Reshaping an antibody against a bacterial ABM domain-containing protein

The target was a bacterial ABM domain-containing protein, with this sequence: MDIPAGAIVREWSALVETARVDEYLTFMRDTTYDRYVAIDGNLGTHIHSRDLGDGRTEVRVLSHWRDEAAIRAFAGYDIQRPISYPDDDEFLLEHPQPVRHWTLR

The starting antibody Fv, numbered sequentially along each chain, was: VH: QVQLQQPGAELVKPGASVKLSCKASGYTFTRYSDHWVKQRPGRGLEWIGRIMPRSGKAKYNEKFKSKATLTVDKPSSTAYMQLSSLTSEDSAVYYCARYVRRSDNLYIYWGQGTTVTVSS VL: QAVVTQESALTTSPGETVTLTCRSSTGVDSFFYEINWVQEKPDHLFTGLIGGRFSPKPGVPARFSGSLIGNKAALTITGAQTEDEAIYFCALWYYYALVFGGGTKLTVL

All structures and shifts in binding described here were computed, and none was checked by experiment.

The first mutant combined heavy R31K and Y99L, and it came out about level with the start in the prediction. In CDR-H1, Lys31 still rested against the target's Glu90 but lacked the salt bridges arginine had made to Glu23 and Glu90. In CDR-H3, leucine took over tyrosine's packing against target Pro86. Light Arg53 also lost a hydrogen bond to the target's Asp30 backbone. These polar contacts seemed dispensable here, but with nothing gained, the starting design remained the parent, the best design so far.

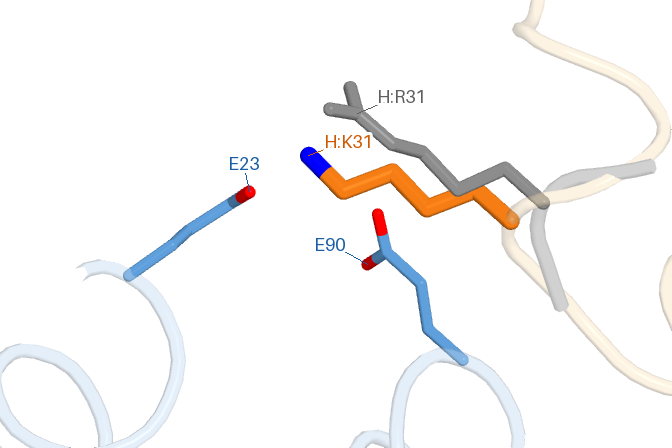
Heavy R31K near Glu23 and Glu90, with the old side chain gray, the new one orange and target residues blue. Only one of the repeated predictions is pictured each time, with dashes for its possible hydrogen bonds; the text counts only contacts that most of the models share.

With heavy Y99R and R101W, computed binding fell sharply. The model could not place this mutant reliably, so its contacts were unknown. The replacements put a charge where Tyr99 had lain against the target's nonpolar Pro86 and removed Arg101's salt bridge to target Asp87. Either could have been costly.

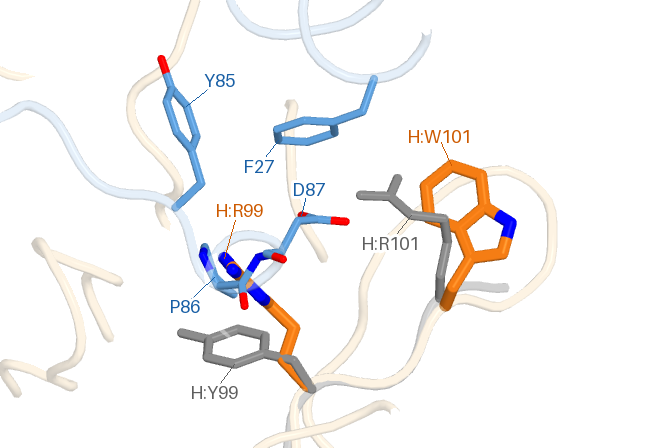
Heavy R101W and Y99R laid onto the parent's pose, near target Phe27, Tyr85, Pro86 and Asp87.

Heavy R31E with light Y95K was far less likely to bind, by the model, and had no dependable docked structure. In the parent, heavy Arg31 faced the target's acidic Glu23 and Glu90, while Tyr95 in CDR-L3 lay against target Arg81 and Pro82. Both replacements would bring like charges together, so repulsion was a plausible cause.

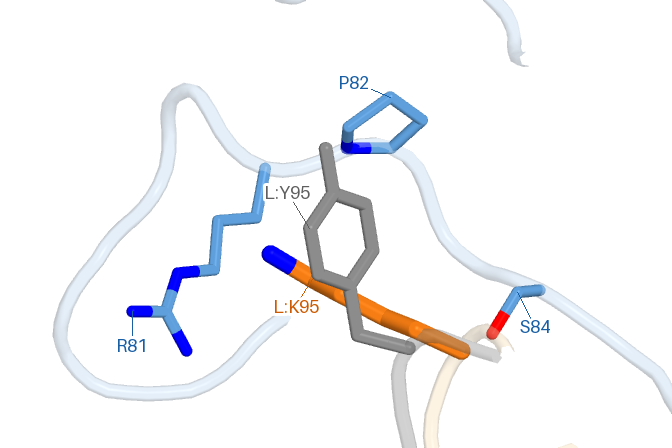
Light Y95K overlaid on the parent's pose, beside target Arg81, Pro82 and Ser84.

Light T26L and Y94I together came out behind in the prediction. Thr26 had only grazed the target's Gly76 and Tyr77, and Tyr94 only brushed Arg81 and Ser84. The mutant's placement was uncertain, and such faint contacts did not explain the decline.

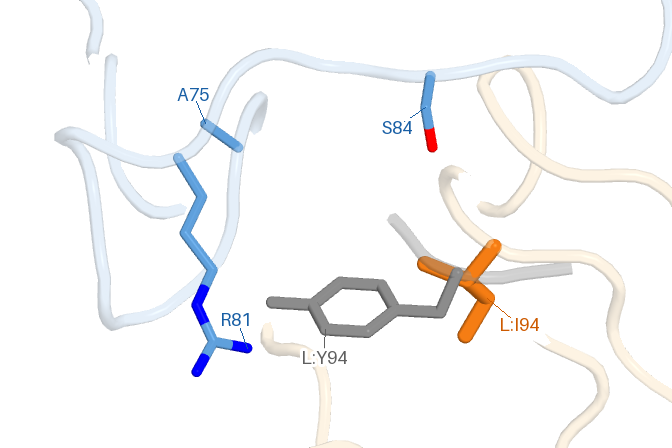
Light Y94I superimposed on the parent's pose, with target Ala75, Arg81 and Ser84.

Computed binding hardly moved with heavy M52H and light W93F. Phenylalanine preserved tryptophan's packing on target Tyr85 and Pro86 but, lacking a ring NH, lost the hydrogen bonds to Ser84. The antibody shifted, and heavy His52 met Asp87 and Glu90 where methionine had met Asp89. Heavy Ser33 moved its hydrogen bonding from Asp89 to Asp87, and heavy Arg54 gained a salt bridge to Glu23, while heavy Arg31 and Arg50 each gave up a contact. Gains and losses apparently balanced, and the parent stayed.

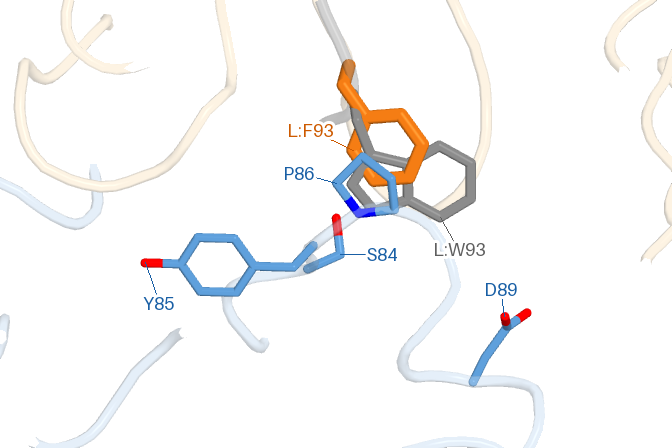
Light W93F with target Ser84, Tyr85, Pro86 and Asp89.

Pairing heavy R31N with light W93H put the mutant far behind in the prediction, with no trustworthy complex to inspect. Asparagine removed the positive charge facing target Glu23 and Glu90, and histidine offered a smaller, more polar ring to Tyr85 and Pro86. The tolerated Lys31 and Phe93 had kept the charge and a hydrophobic ring, respectively, suggesting that at least one of those properties mattered.

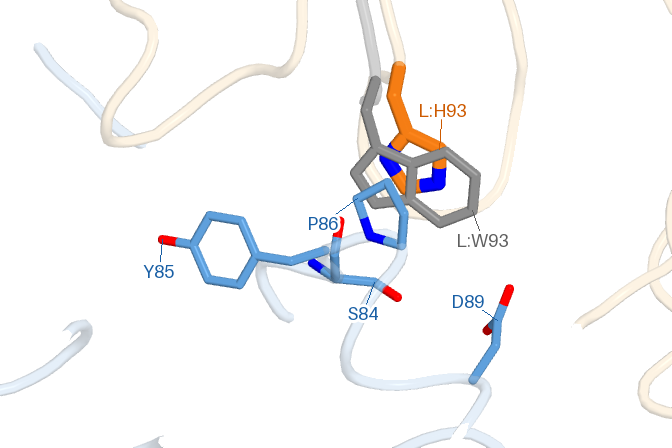
Light W93H beside target Ser84, Tyr85, Pro86 and Asp89.

The model rated heavy R101N with light V28M much less likely to bind and could not settle on its position. Light Val28 had made no lasting contact, whereas heavy Arg101 had paired with target Asp87. As with R101W, the missing salt bridge was a natural suspect, though methionine might also have disturbed CDR-L1.

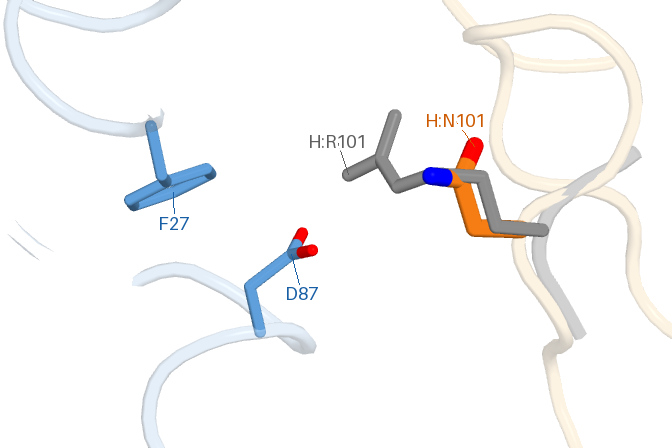
Heavy R101N laid onto the parent's pose, near target Phe27 and Asp87.

Heavy L106F and light T26I lowered computed binding and left the docking unresolved. Leu106 in CDR-H3 had fitted against target Pro86 and Asp87, where a rigid ring may have been awkward. Light Thr26 had scarcely reached the target, but this was another decline involving a hydrophobic replacement there, so it could not be excused.

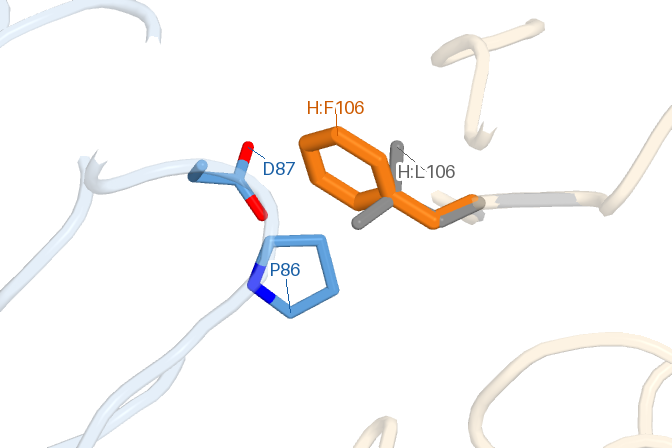
Heavy L106F overlaid on the parent's pose, against target Pro86 and Asp87.

A mutant carrying heavy Y32A and light Y95R finished well behind in the prediction, without a credible binding geometry. Heavy Tyr32 had only skimmed target Asp87 and Glu90, although its ring may have supported its own loop. Light Arg95, like the earlier lysine, would place a positive charge near target Arg81, again suggesting repulsion.

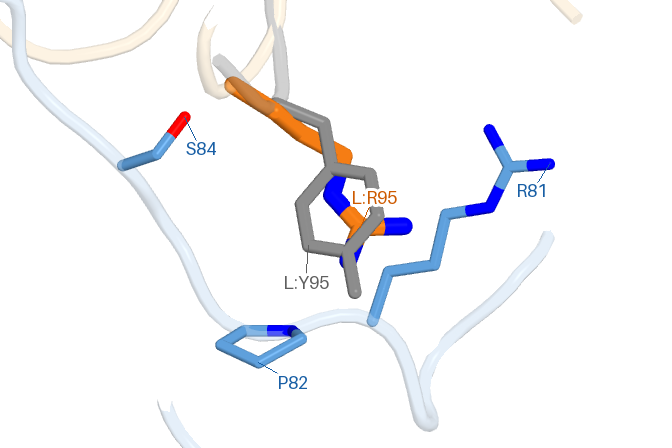
Light Y95R superimposed on the parent's pose, next to target Arg81, Pro82 and Ser84.

Light F31A and Y95N raised computed binding, and this mutant became the parent. Phe31 had held no stable contact, while Tyr95 had packed on target Arg81 and Pro82 and hydrogen-bonded to Ser84 through its backbone. Both smaller residues merely brushed Ser84, but the antibody settled differently. Heavy Ser33 switched its hydrogen bonding from Asp89 to Asp87, heavy Met52 took over from heavy Arg31 in packing on Glu90, and heavy Arg50 lost its bond to His95. Removing bulk without adding charge may have allowed a better overall fit, though neither replacement could be credited alone.

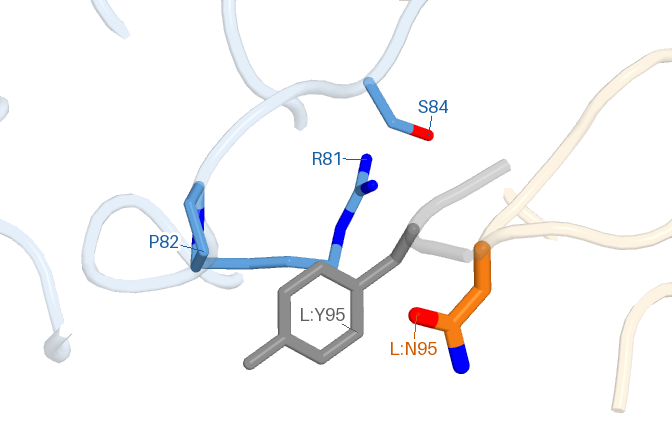
Light Y95N with target Arg81, Pro82 and Ser84.

Against this new parent, heavy L106Y with light Y94R came out behind in the prediction. Heavy Tyr106 kept the packing on target Pro86 and added a hydrogen bond to Asp87. Light Tyr94, however, had both packed on and hydrogen-bonded to target Arg81 in the shifted arrangement. Arginine kept the packing but exchanged the bond for a nearby like charge, which may have outweighed any gain.

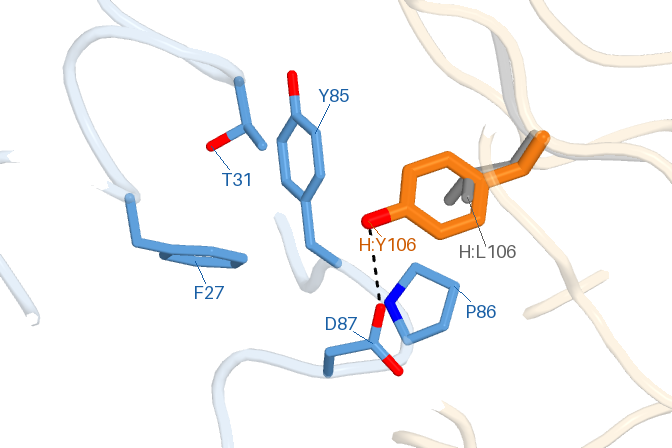
Heavy L106Y, with the old binder laid onto the new pose, near target Phe27, Thr31, Tyr85, Pro86 and Asp87.

Computed binding dropped steeply with heavy K57R and light Y96A, and no reliable complex emerged. Heavy Lys57 had made only glancing contact with target Leu92, and arginine retained its charge. Light Tyr96 had nestled against Ser84, Asp89 and His95, so cutting its ring down to a methyl group seemed the likelier cause.

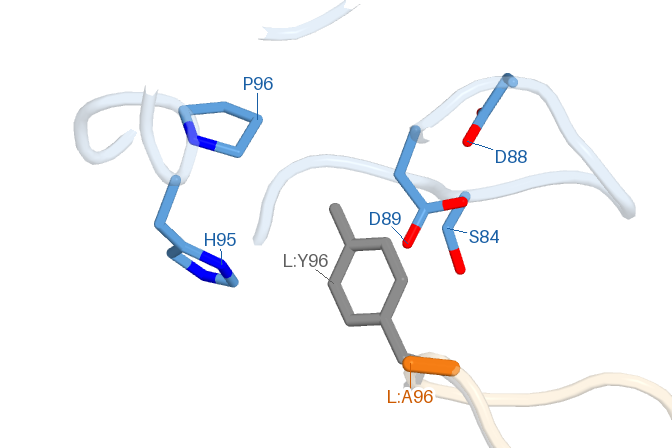
Light Y96A overlaid on the parent's pose, among target Ser84, Asp88, Asp89, His95 and Pro96.

Heavy L106S with light Y94D was less likely to bind, according to the model. Serine traded leucine's packing on target Pro86 for a hydrogen bond to Arg35. Light Asp94 held no steady contact despite being opposite in charge to Arg81, perhaps because it was too short. The antibody shifted, gaining heavy-chain contacts with Asp30, Asp87 and Glu90 but losing the packing of light Ser30 on Phe74 and light Trp93 on Tyr85. The new contacts apparently could not make up for the old.

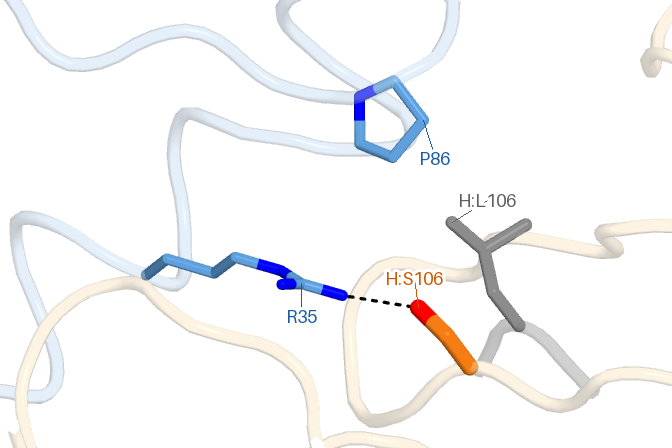
Heavy L106S with target Arg35 and Pro86.

Heavy S33H and light E34Q left the mutant far behind in the prediction, with its placement in doubt. Heavy Ser33 had hydrogen-bonded to target Asp87 at close quarters, where histidine might not fit. Light Glu34 had packed on Tyr85 and formed a salt bridge with Arg35, which neutral glutamine could not reproduce.

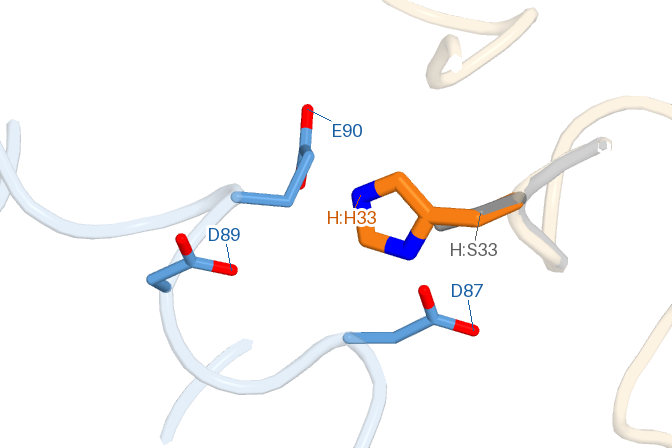
Heavy S33H laid onto the parent's pose, near target Asp87, Asp89 and Glu90.

When light E34Q was instead paired with heavy R31H, computed binding went down, though less severely. Heavy position 31 only grazed target Asp87, whether arginine or histidine. Light Gln34 lost the salt bridge to Arg35 and retained just a faint touch on Tyr85. That pointed toward the missing negative charge, without proving it responsible.

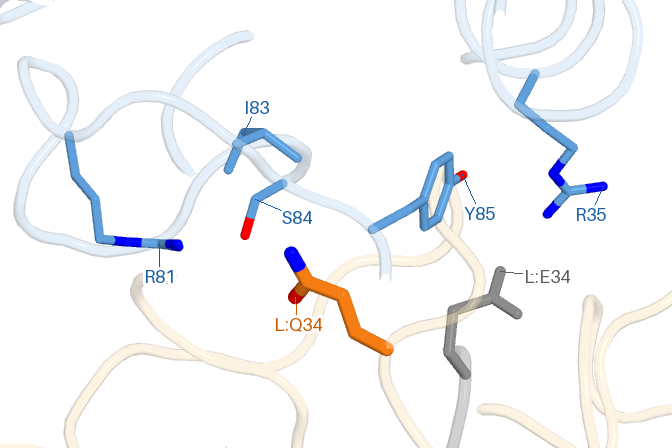
Light E34Q with target Arg35, Arg81, Ile83, Ser84 and Tyr85.

Heavy K57L with light Y96F came out ahead in the prediction and became the parent. In CDR-H2, lysine's glancing contact with target Leu92 gave way to leucine packing on Leu93. Light Phe96 kept Ser84 and His95 as neighbors and exchanged Asp89 for Leu92 and Pro96. Both replacements plausibly suited this partly hydrophobic stretch. Around target Asp87, heavy Ser33 lost its hydrogen bonds, but heavy Arg101 regained its salt bridge and heavy Leu106 its packing. Light Trp93 also picked up Asp89.

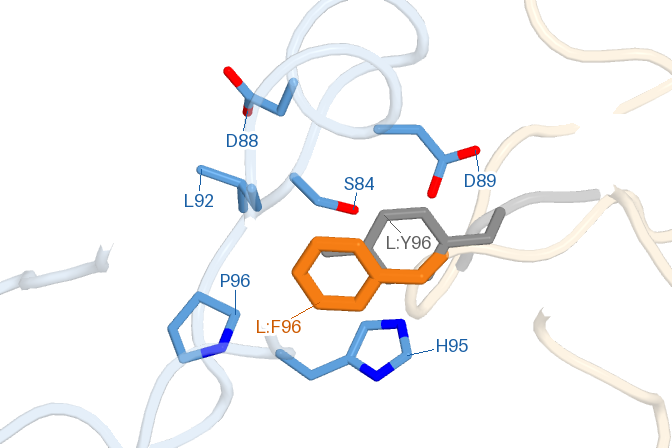
Light Y96F among target Ser84, Asp88, Asp89, Leu92, His95 and Pro96.

Heavy M52K and light E34D made binding more likely, by the model, and both were kept. Methionine had simply packed on target Glu90. Lys52 packed on Asp89 and Glu90 and hydrogen-bonded to the backbone of Asp89 and Leu92, a sensible role for an amine beside an acidic helix. Light Asp34 lost glutamate's packing on Pro86 but preserved the salt bridge to Arg35. Light Ser30 and Trp93 gained hydrogen bonds to Arg35 and Ser84, respectively, and heavy Arg31 packed on Asp87. Heavy Lys59 let go of His95, and light Phe96 of Leu92. The two replacements' contributions could not be separated.

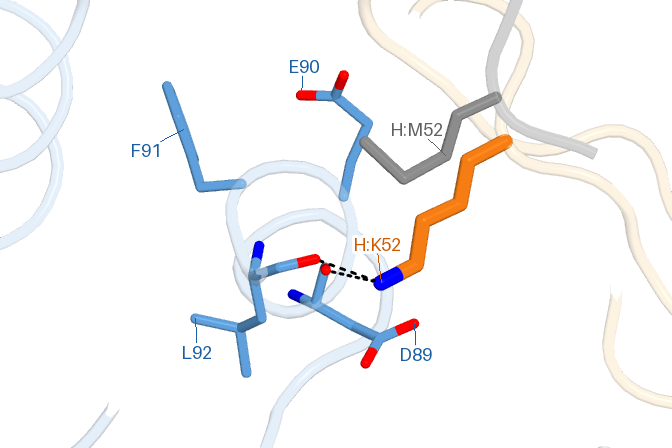
Heavy M52K with target Asp89, Glu90, Phe91 and Leu92.

That mutant was the best overall, far ahead of the start in predicted binding and with a confidently modelled interface. It carried heavy M52K and K57L and light F31A, E34D, Y95N and Y96F.

Its sequence was: VH: QVQLQQPGAELVKPGASVKLSCKASGYTFTRYSDHWVKQRPGRGLEWIGRIKPRSGLAKYNEKFKSKATLTVDKPSSTAYMQLSSLTSEDSAVYYCARYVRRSDNLYIYWGQGTTVTVSS VL: QAVVTQESALTTSPGETVTLTCRSSTGVDSAFYDINWVQEKPDHLFTGLIGGRFSPKPGVPARFSGSLIGNKAALTITGAQTEDEAIYFCALWYNFALVFGGGTKLTVL

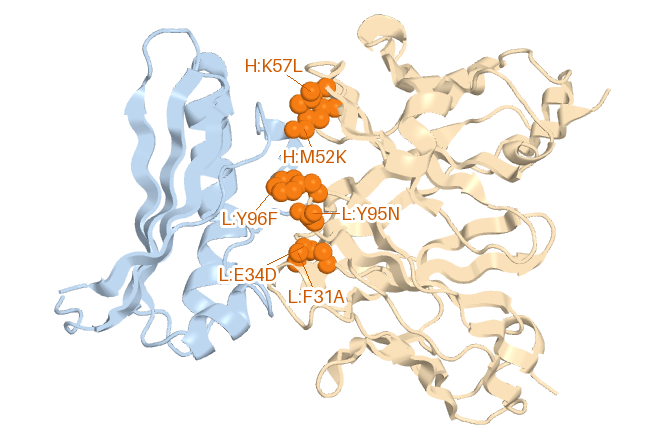
The final complex, with the target pale blue, the binder pale orange and side chains that differ from the start as orange spheres.

For this target, the predictions favored positive heavy-chain residues facing the acidic patch: Arg101 at Asp87, Arg50 at Asp89, Arg31 at Glu90 and Lys52 along the neighboring backbone. The light chain supplied the opposite charge, with an acid at position 34 for target Arg35 and Asp29 for target Arg81. Light Ser30 added hydrogen bonds to Arg35, Phe74 and Tyr85.

Between those charges, the modelled interface relied on covering the target's Ser84, Tyr85 and Pro86. The favored side chains were hydrophobic rings at light 93 and 96, tyrosine or leucine at heavy 99, and leucine at heavy 106, with light Tyr94 against target Arg81. Smaller neutral residues at light 31 and 95 did well together. Heavy Leu57 arrived with an improvement, although its packing on Leu93 was not evident in the final structure.

Because replacements came in pairs, the warnings remained inferences. The predictions disfavored positive residues at light 94 or 95 near target Arg81, an acid at heavy 31, and loss of charge at heavy 101 or light 34. They also went against extra bulk at heavy 33 or light 26, and against stripping the ring from light 96 or swapping out heavy Leu106.